The starting design is a 67-residue helical minibinder that lays its second and fourth helices, and the loop leading into the fourth, against a DUF924 domain-containing protein from Sphingomonadaceae. All structures and binding outcomes here are computed predictions, not laboratory measurements.

Target sequence: MPPSQDTIERQQAQDLIDYWFEEVGEAGWWKKDPALDEEIRARYGELRQHVIETKAEEWRKGPRRILAAIIMLDQFSRNLNRGSAEAFAQDPLARRLTRRAIEKGWDQKLEPRYRHFLYMPLMHSESMSDQDESVRLFDALSEDGRDKFAHLHRDQIETFGRFPGRNEALGRESTSAERQALENGAAF

Starting binder: MTEVEEALELFLDLDDDEQAEIFRELFRKGSSIAAAYRERIKILQEAYNIDNTGDLFMFLDSLKRQR

Computed backbone of the complex, before any changes:
């Protein structure tokens, strides 16, 4: 018998999670790598587009599916759309999914390393209230109670109200203070 | 020793407080600390093909954990 759509989606979510955390891993998460970008496009580009078009409706049904959707919307959007406003276009949907997972307690059902990516849409937000929640969540994951990268992201939003590193891609004109920060190499 | 290796050794020897201070100083106008580290950040960004400083520091932090 052919597998149900629910079974297919569970398997797709698990395959994507295994890909991101085991095949790509830290070696690929922070680097610009055109070969990785093309692999993501070939393997997940159509699935990501489907998730966007349906607003992740069928991907909100459990902790692993919602994590996979968040990775597609937050991380793969950045891999596939470098230098473009499209890198950020799905951030609001990704944040809604993060909040949904937290409301359902699904984050607590995931390993801490998976939770980092589950929460990352909040750390990527240009909203001060999202940044406050991000710091709280990432501090709770940290061994010493303080996640330096979450605090540095919030510091930038507190200072500028936005991430100046996105200004060019979003067609936003930088202020004098933002240009100075960009010249120093300060960007998220 | 190459300039990449020298820059790496400099950053990998910093503790978490020192790294966080350098990152914060990159936002400050006229920071002498930012000026001292700016070129080394660029060298590492080019060597590892990393587009932004935040991702660079996350990458460097992952290398520190392997030591």
């Amino acid at each position: 018998m052919p597998p149900s759509q629910d079974t297919i989606e569970r398997q797709q979510a698990q395959d994507l999670i295994d890909y991101w955390f085991e095949e790509v891993g830290e070696a690929g998460w922070w680097k610009k790598d055109p070969a990785l970008d093309e692999e993501i496009r070939a393997r997940y580009g159509e699935l990501r587009q489907h998730v966007i078009e349906t607003k992740a409706e069928e991907w909100r049904k459990g902790p692993r599916r919602i994590l996979a959707a968040i990775i597609m919307l937050d991380q793969f959007s950045r891999n596939l759309n470098r230098g473009s406003a499209e890198a950020f276009a799905q951030d609001p949907l990704a944040r809604r999914l993060t909040r949904r997972a937290i409301e359902k307690g699904w984050d607590q059902k995931l390993e801490p390393r998976y939770r980092h990516f589950l929460y990352m849409p909040l750390m990527h937000s240009e909203s001060m209230s999202d940044q406050d929640e991000s710091v709280r969540l990432f501090d709770a994951l940290s061994e010493d109670g303080r996640d330096k990268f979450a605090h540095l992201h919030r510091d930038q939003i507190e200072t500028f109200g936005r991430f100046p590193g996105r200004n060019e891609a979003l067609g936003r004109e930088s202020t004098s203070a933002e240009r100075q920060a960009l010249e120093n190499g300060a960007a998220f | 020793m190459t300039e990449v290796e020298e820059a790496l050794e400099l950053f990998l020897d910093l503790d978490d407080d020192e790294q966080a201070e350098i990152f914060r100083e990159l936002f400050r106008k006229g920071s002498s600390i930012a000026a001292a580290y700016r070129e080394r950040i660029k060298i590492l960004q080019e060597a590892y093909n990393i587009d932004n400083t935040g991702d660079l520091f996350m990458f460097l932090d992952s290398l520190k954990r392997q030591r």

On binder helix 2, Phe23, Leu26 and Phe27 cover a target patch that includes Leu152, Gln156, Ala186 and Phe188. Helix 4 rests on target Trp30 and Phe149, and the loop before it runs along target Lys31 and Lys32. Salt bridges reach target Glu26, Lys32, Lys148 and Asp155. Each mutant is compared with the parent, the best design so far, and its mutations are carried forward only if it ranks higher.

N52L changes a loop asparagine that lies against target Ala187 and Phe188. The mutant ranks lower than the parent. It has no reliable predicted placement, so its contacts are unknown, but a small polar side chain may suit this loop better than a branched hydrocarbon.

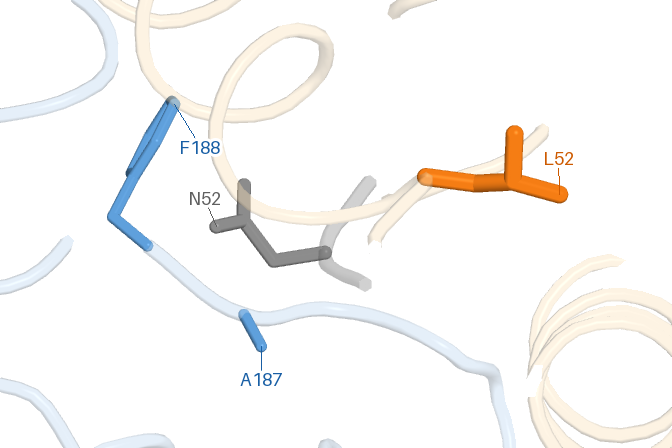
N52L overlaid on the parent's pose, with the old side chain in gray, the new one in orange, and target Ala187 and Phe188 in blue. Dashes in these pictures mark polar contacts in a single prediction; the text follows the consensus of the predictions, so the two can differ.

L26N, R38K, N49D and D55N come together. Binder Leu26 and Arg38 both hydrogen-bond to target Asn184, Asn49 bonds to the backbone of target Lys32, and Asp55 rests on target Trp30. Predicted affinity decreases. The binding mode becomes uncertain, and although losing the leucine's nonpolar surface is a plausible cost, no mutation can be singled out.

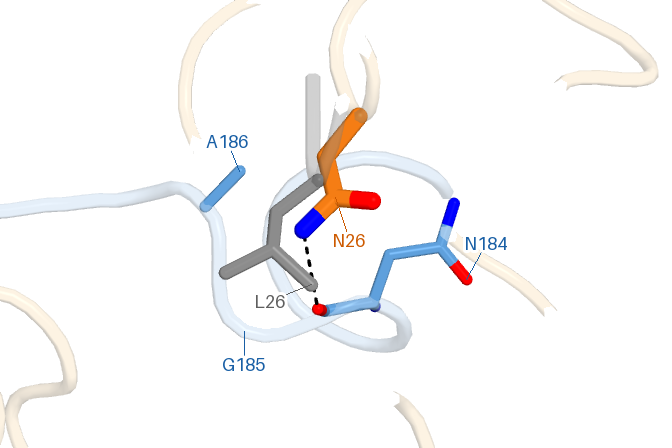
L26N with target Asn184, Gly185 and Ala186.

R38N and D55W replace the arginine at target Asn184 and the aspartate at target Trp30. The pair is computed to be unfavorable. No dependable complex emerges; asparagine may fall short of its partner, or tryptophan may crowd its site.

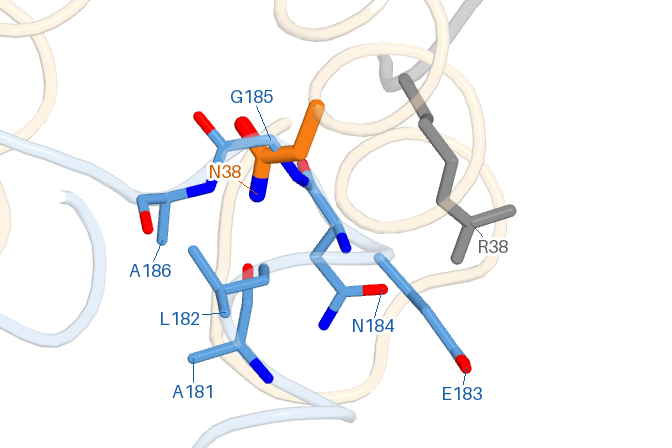
R38N overlaid on the parent's pose, beside target residues Ala181 to Ala186.

D51Y and D55Y exchange two binder aspartates for tyrosines. Asp51 forms a salt bridge with target Lys32, while Asp55 meets target Trp30. This mutant scores below the parent. Its position on the target is unresolved, but removing two negative charges near target lysines, while adding two rings, probably suits the site poorly.

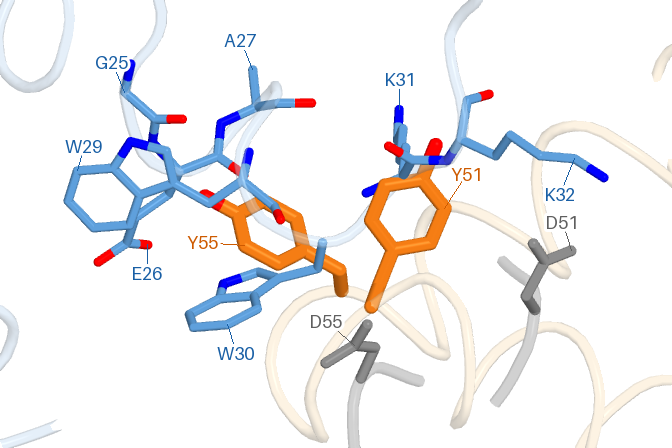
D51Y and D55Y overlaid on the parent's pose, near target Trp30, Lys31 and Lys32.

R38S and Y48D alter helix 3, where Arg38 bonds to target Asn184 and Tyr48 only grazes target Lys31. The predicted effect is negative. There is no trustworthy pose to explain it, though serine and aspartate both tend to form helices less readily than the residues they replace.

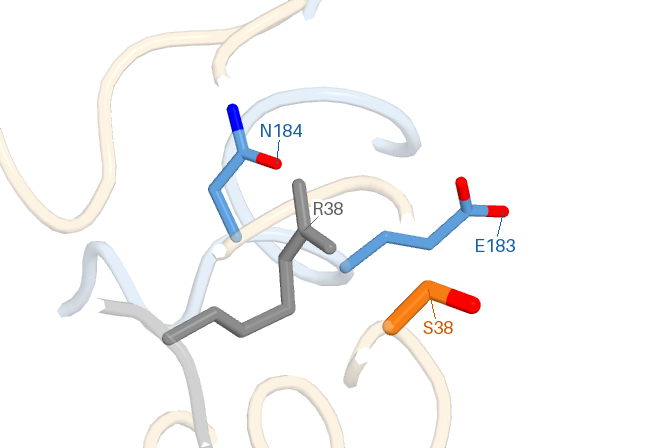
R38S overlaid on the parent's pose, with target Glu183 and Asn184.

D51E lengthens by one methylene the acidic side chain paired with target Lys32. Predicted affinity is essentially unchanged, and the parent keeps Asp51. Glutamate preserves that salt bridge and adds one to target Arg82. Either acid seems to serve, and an extra ion pair does not necessarily bring a gain.

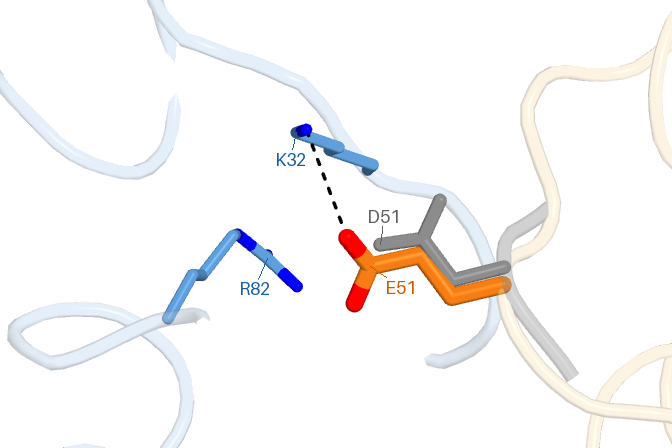
D51E with target Lys32 and Arg82.

L26A, F27W, N52H and F59M span the interface. Binder Leu26 and Phe27 share target Ala186, Asn52 touches target Ala187 and Phe188, and Phe59 lies on target Trp30 and Lys31. The combination ranks lower. It cannot be placed with confidence, and with four packing residues reshaped at once, the cause stays open.

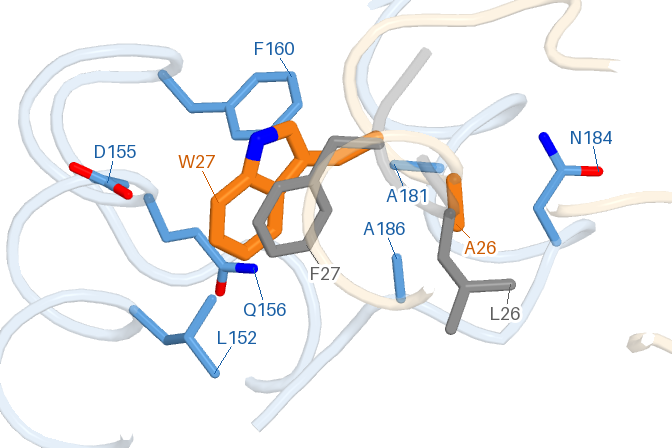
F27W and L26A among target Gln156, Phe160, Asn184 and Ala186.

K29Q removes the charge from a loop residue that leans on target Gln180. The mutant ranks about level with the parent and is not kept. Glutamine makes the same contact, suggesting that the charge matters little here.

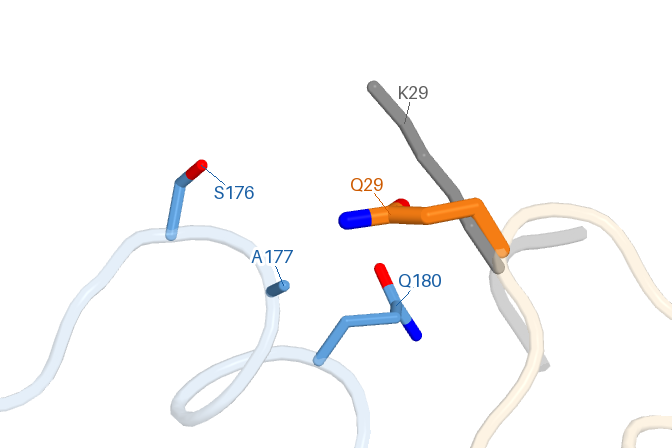
K29Q near target Ser176, Ala177 and Gln180.

L26R puts a long cation in place of the leucine nestled against target Asn184 and Ala186. Predicted affinity decreases, and the pose becomes unreliable. The leucine's hydrogen bond uses its backbone, which arginine also offers, so the likelier loss is the fit of a compact nonpolar side chain.

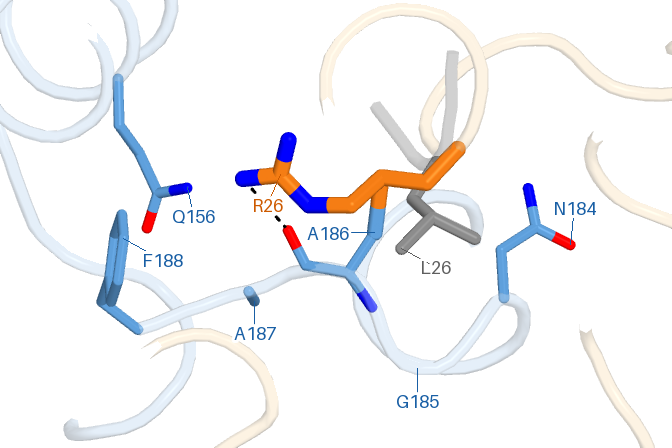
L26R with target Gln156 and the stretch from Asn184 to Phe188.

D16A, F23R, R38T and F59Y form the next mutant. In the parent, Asp16 pairs with target Lys148, Phe23 covers target Leu152 and Phe188, Arg38 meets target Asn184, and Phe59 touches target Trp30 and Lys31. The set scores below the parent. No clear binding mode is predicted; a charge on the nonpolar patch at binder position 23 is a reasonable suspect, but it is not tested alone.

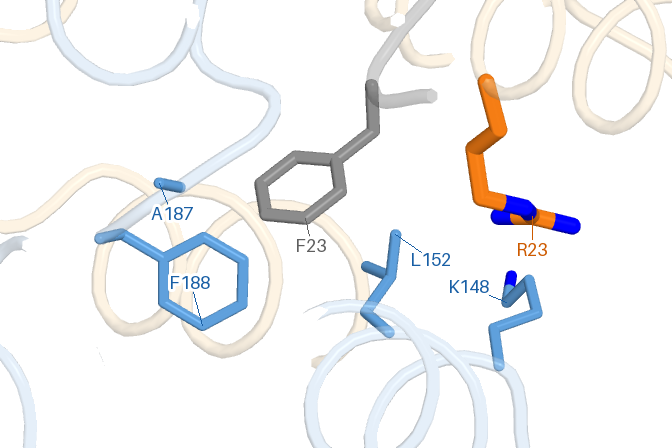
F23R with target Lys148, Leu152, Ala187 and Phe188.

D55W, now by itself, replaces the aspartate beside target Trp30. The mutation is computed to be unfavorable and leaves the binder without a well-defined position. A neighboring tryptophan does not guarantee aromatic stacking: there may be too little room, or the aspartate's polarity may be needed.

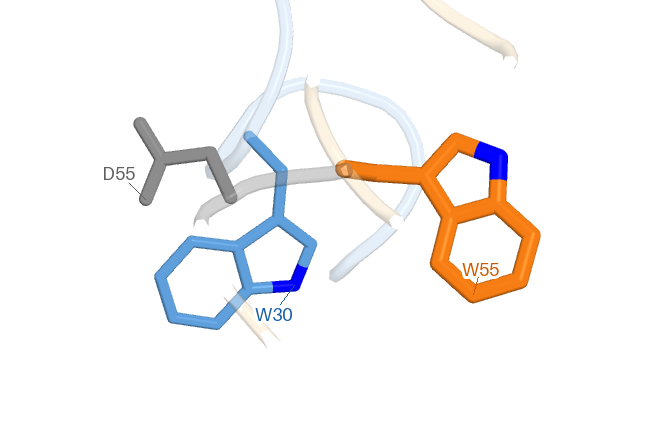
D55W overlaid on the parent's pose, next to target Trp30.

M58L changes a helix 4 methionine that contacts target Trp30 and Phe149. The predicted effect is neutral, so methionine stays. Leucine touches both rings, and elsewhere binder Phe27 picks up target Ala181. The two similarly sized nonpolar residues appear interchangeable here.

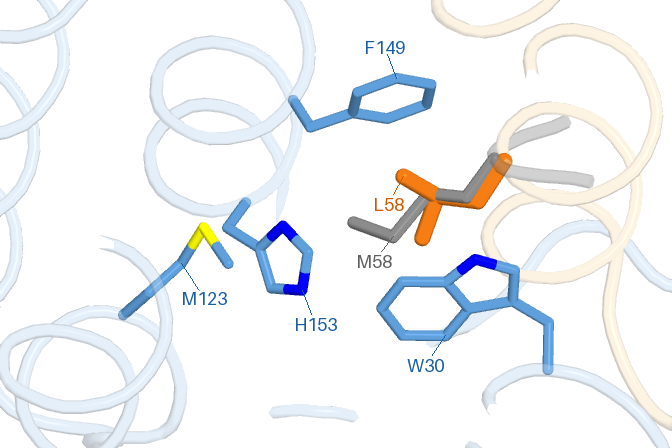
M58L among target Trp30, Met123, Phe149 and His153.

F27M swaps the ring lying on target Gln156 and Ala186 for a flexible thioether chain. Predicted affinity increases greatly, and this mutant becomes the parent. Met27 only brushes target Gln156, Thr159, Phe160, Ala181 and Ala186. Meanwhile binder Phe23 gains contact with target Ala186, Thr53 makes a backbone-to-backbone hydrogen bond with target Gly185, and binder Phe57 and Asp61 lose their packing against target Phe149. The methionine's own light contacts hardly explain so large a gain; removing a rigid ring may let its neighbors settle against the target's C-terminal loop.

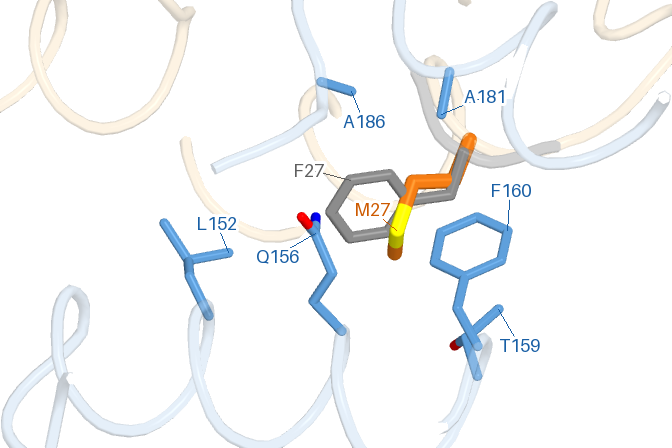
F27M with target Gln156, Thr159, Phe160, Ala181 and Ala186.

A20R, F23I, K42A and Y48V are made together. Phe23 sits on target Leu152, Ala186 and Phe188, while binder Ala20, Lys42 and Tyr48 just skim target Leu152, Glu183 and Lys31, respectively. The mutant ranks far lower. Arg20 reaches target His151 and Leu152 and pairs with target Asp155, but also approaches the like-charged target Arg146. Ile23 retains only target Leu152, Ala42 has no stable partner, and Val48 still skims target Lys31. Binder Met27 and Ile50 gain contacts with target Phe160 and Trp30, respectively. Lost aromatic coverage and charge repulsion could each outweigh these additions.

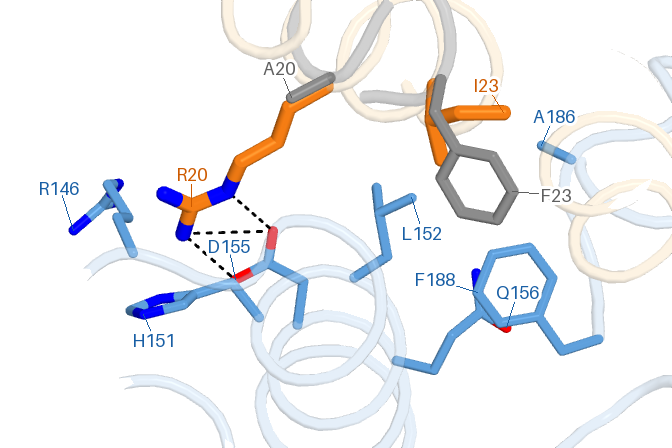
F23I and A20R with target Arg146, Leu152, Asp155, Ala186 and Phe188.

A20S, M58R, F59Y and S62V fall mostly on helix 4. Ala20 lightly touches target Leu152, Met58 lies on target Trp30 and Phe149, Phe59 on target Trp30 and Lys31, and Ser62 on target Glu26. The mutant scores above the parent, and all four mutations are carried forward. Ser20 grazes target Lys148 and Leu152, while Arg58 and Val62 keep their predecessors' partners. Tyr59 trades target Trp30 for Ala27 and adds a hydrogen bond to target Lys31. Elsewhere, Met27 settles onto target Gln156 and Ala186 and Asp51 pairs with target Arg82, though Thr53 loses its backbone-to-backbone bond with target Gly185. The tyrosine's hydrogen bond or arginine's attraction to aromatic rings may help, but the gain belongs to the set.

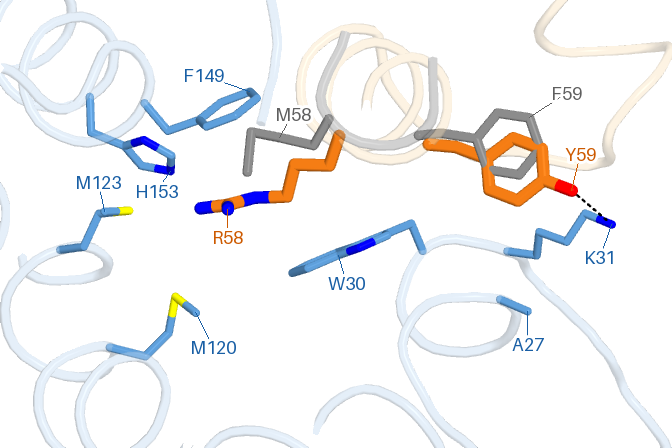
M58R and F59Y with target Ala27, Trp30, Lys31 and Phe149.

D55I places a branched hydrocarbon where aspartate meets target Trp30. The predicted effect is strongly negative, with no convincing placement of the binder. Since isoleucine and the much larger tryptophan both fare badly, bulk alone is an unlikely explanation. A small acidic residue may suit both the start of helix 4 and the nearby target lysines.

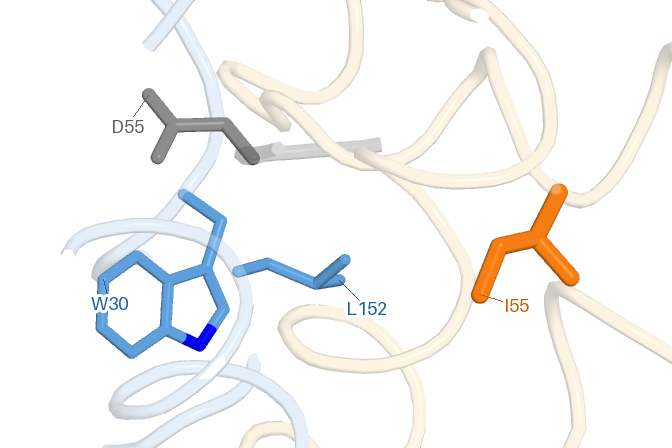
D55I overlaid on the parent's pose, with target Trp30 and Leu152.

R38K and R40K turn two helix 3 arginines into lysines. In this parent, Arg38 rests against target Asn184, and Arg40 has no consistent target contact. Predicted affinity increases, making this mutant the parent. Lys38 keeps the same partner and Lys40 still has none, so the contacts do not explain the gain. R38K also appears in an earlier, lower-ranking combination, a reminder that a group's outcome says little about each member.

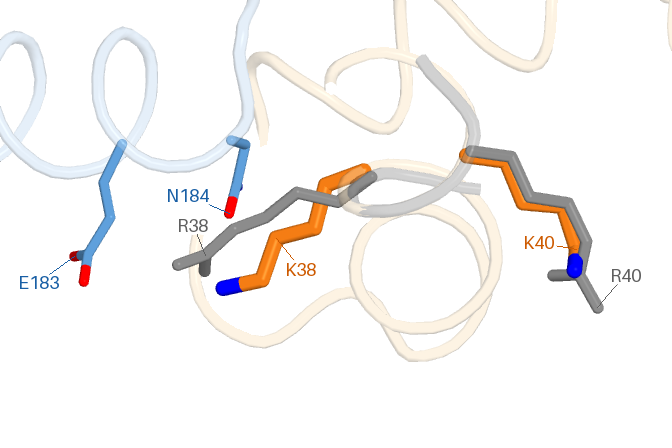
R38K and R40K with target Glu183 and Asn184.

Y48F removes the hydroxyl from a ring at the fringe of target Lys31. The mutant scores about the same as the parent, which keeps its tyrosine. Phenylalanine makes equally faint contact, so the hydroxyl seems to add little.

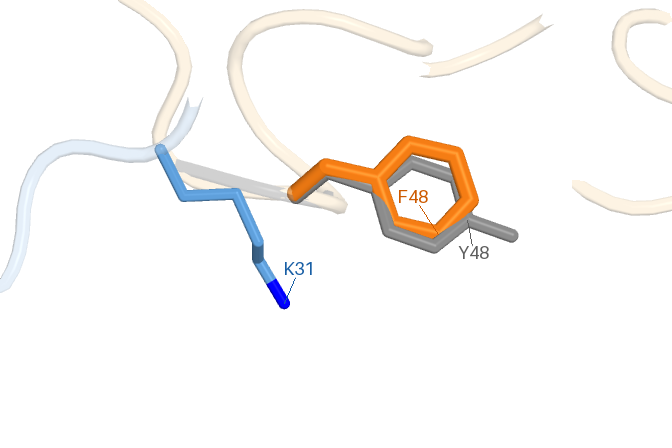
Y48F beside target Lys31.

The best design carries A20S, F27M, R38K, R40K, M58R, F59Y and S62V. It ranks far higher than the starting design, and its interface is predicted with confidence.

Final binder: MTEVEEALELFLDLDDDEQSEIFRELMRKGSSIAAAYKEKIKILQEAYNIDNTGDLFRYLDVLKRQR

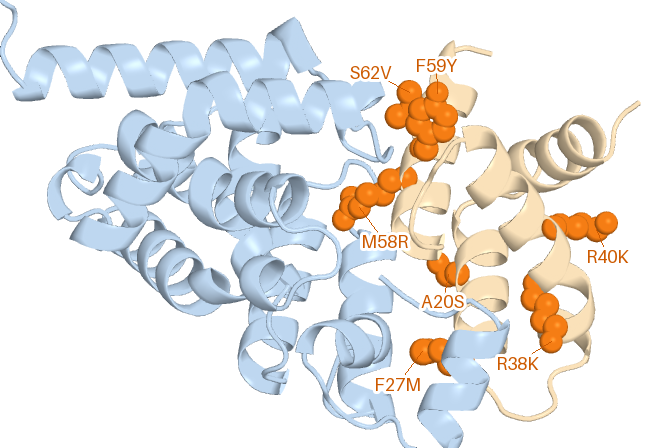
The final complex, with the target in pale blue, the binder in pale orange, and side chains that differ from the start as orange spheres.

Against this target, the predictions favor a nonpolar face on binder helix 2: an aromatic ring at 23 covering target Leu152 and Ala186 to Phe188, leucine at 26 against target Asn184 and Ala186, and flexible methionine rather than phenylalanine at 27, near target Gln156 and Phe160. In the loop, the favored design keeps Asn49 bonded to the backbone of target Lys32, an acid at 51 for target Lys32 and Arg82, and asparagine at 52, while binder Thr53 and Gly54 hydrogen-bond to the target's C-terminal backbone.

On helix 4, the predictions favor aspartate at 55 and a side chain at 58 that can touch both target Trp30 and Phe149. Binder Arg58, Tyr59 and Val62 are supported only as a group with Ser20, and the lysines at 38 and 40 only as a pair. Salt bridges persist from binder Asp16 and Asp61 to target Lys148, from Arg24 to target Asp155, and from Arg65 to target Glu26. The changes most clearly disfavored are bulky nonpolar residues at 55, leucine at 52 and arginine at 26. Replacing the ring at 23 also looks costly, although that evidence comes only from combined mutations.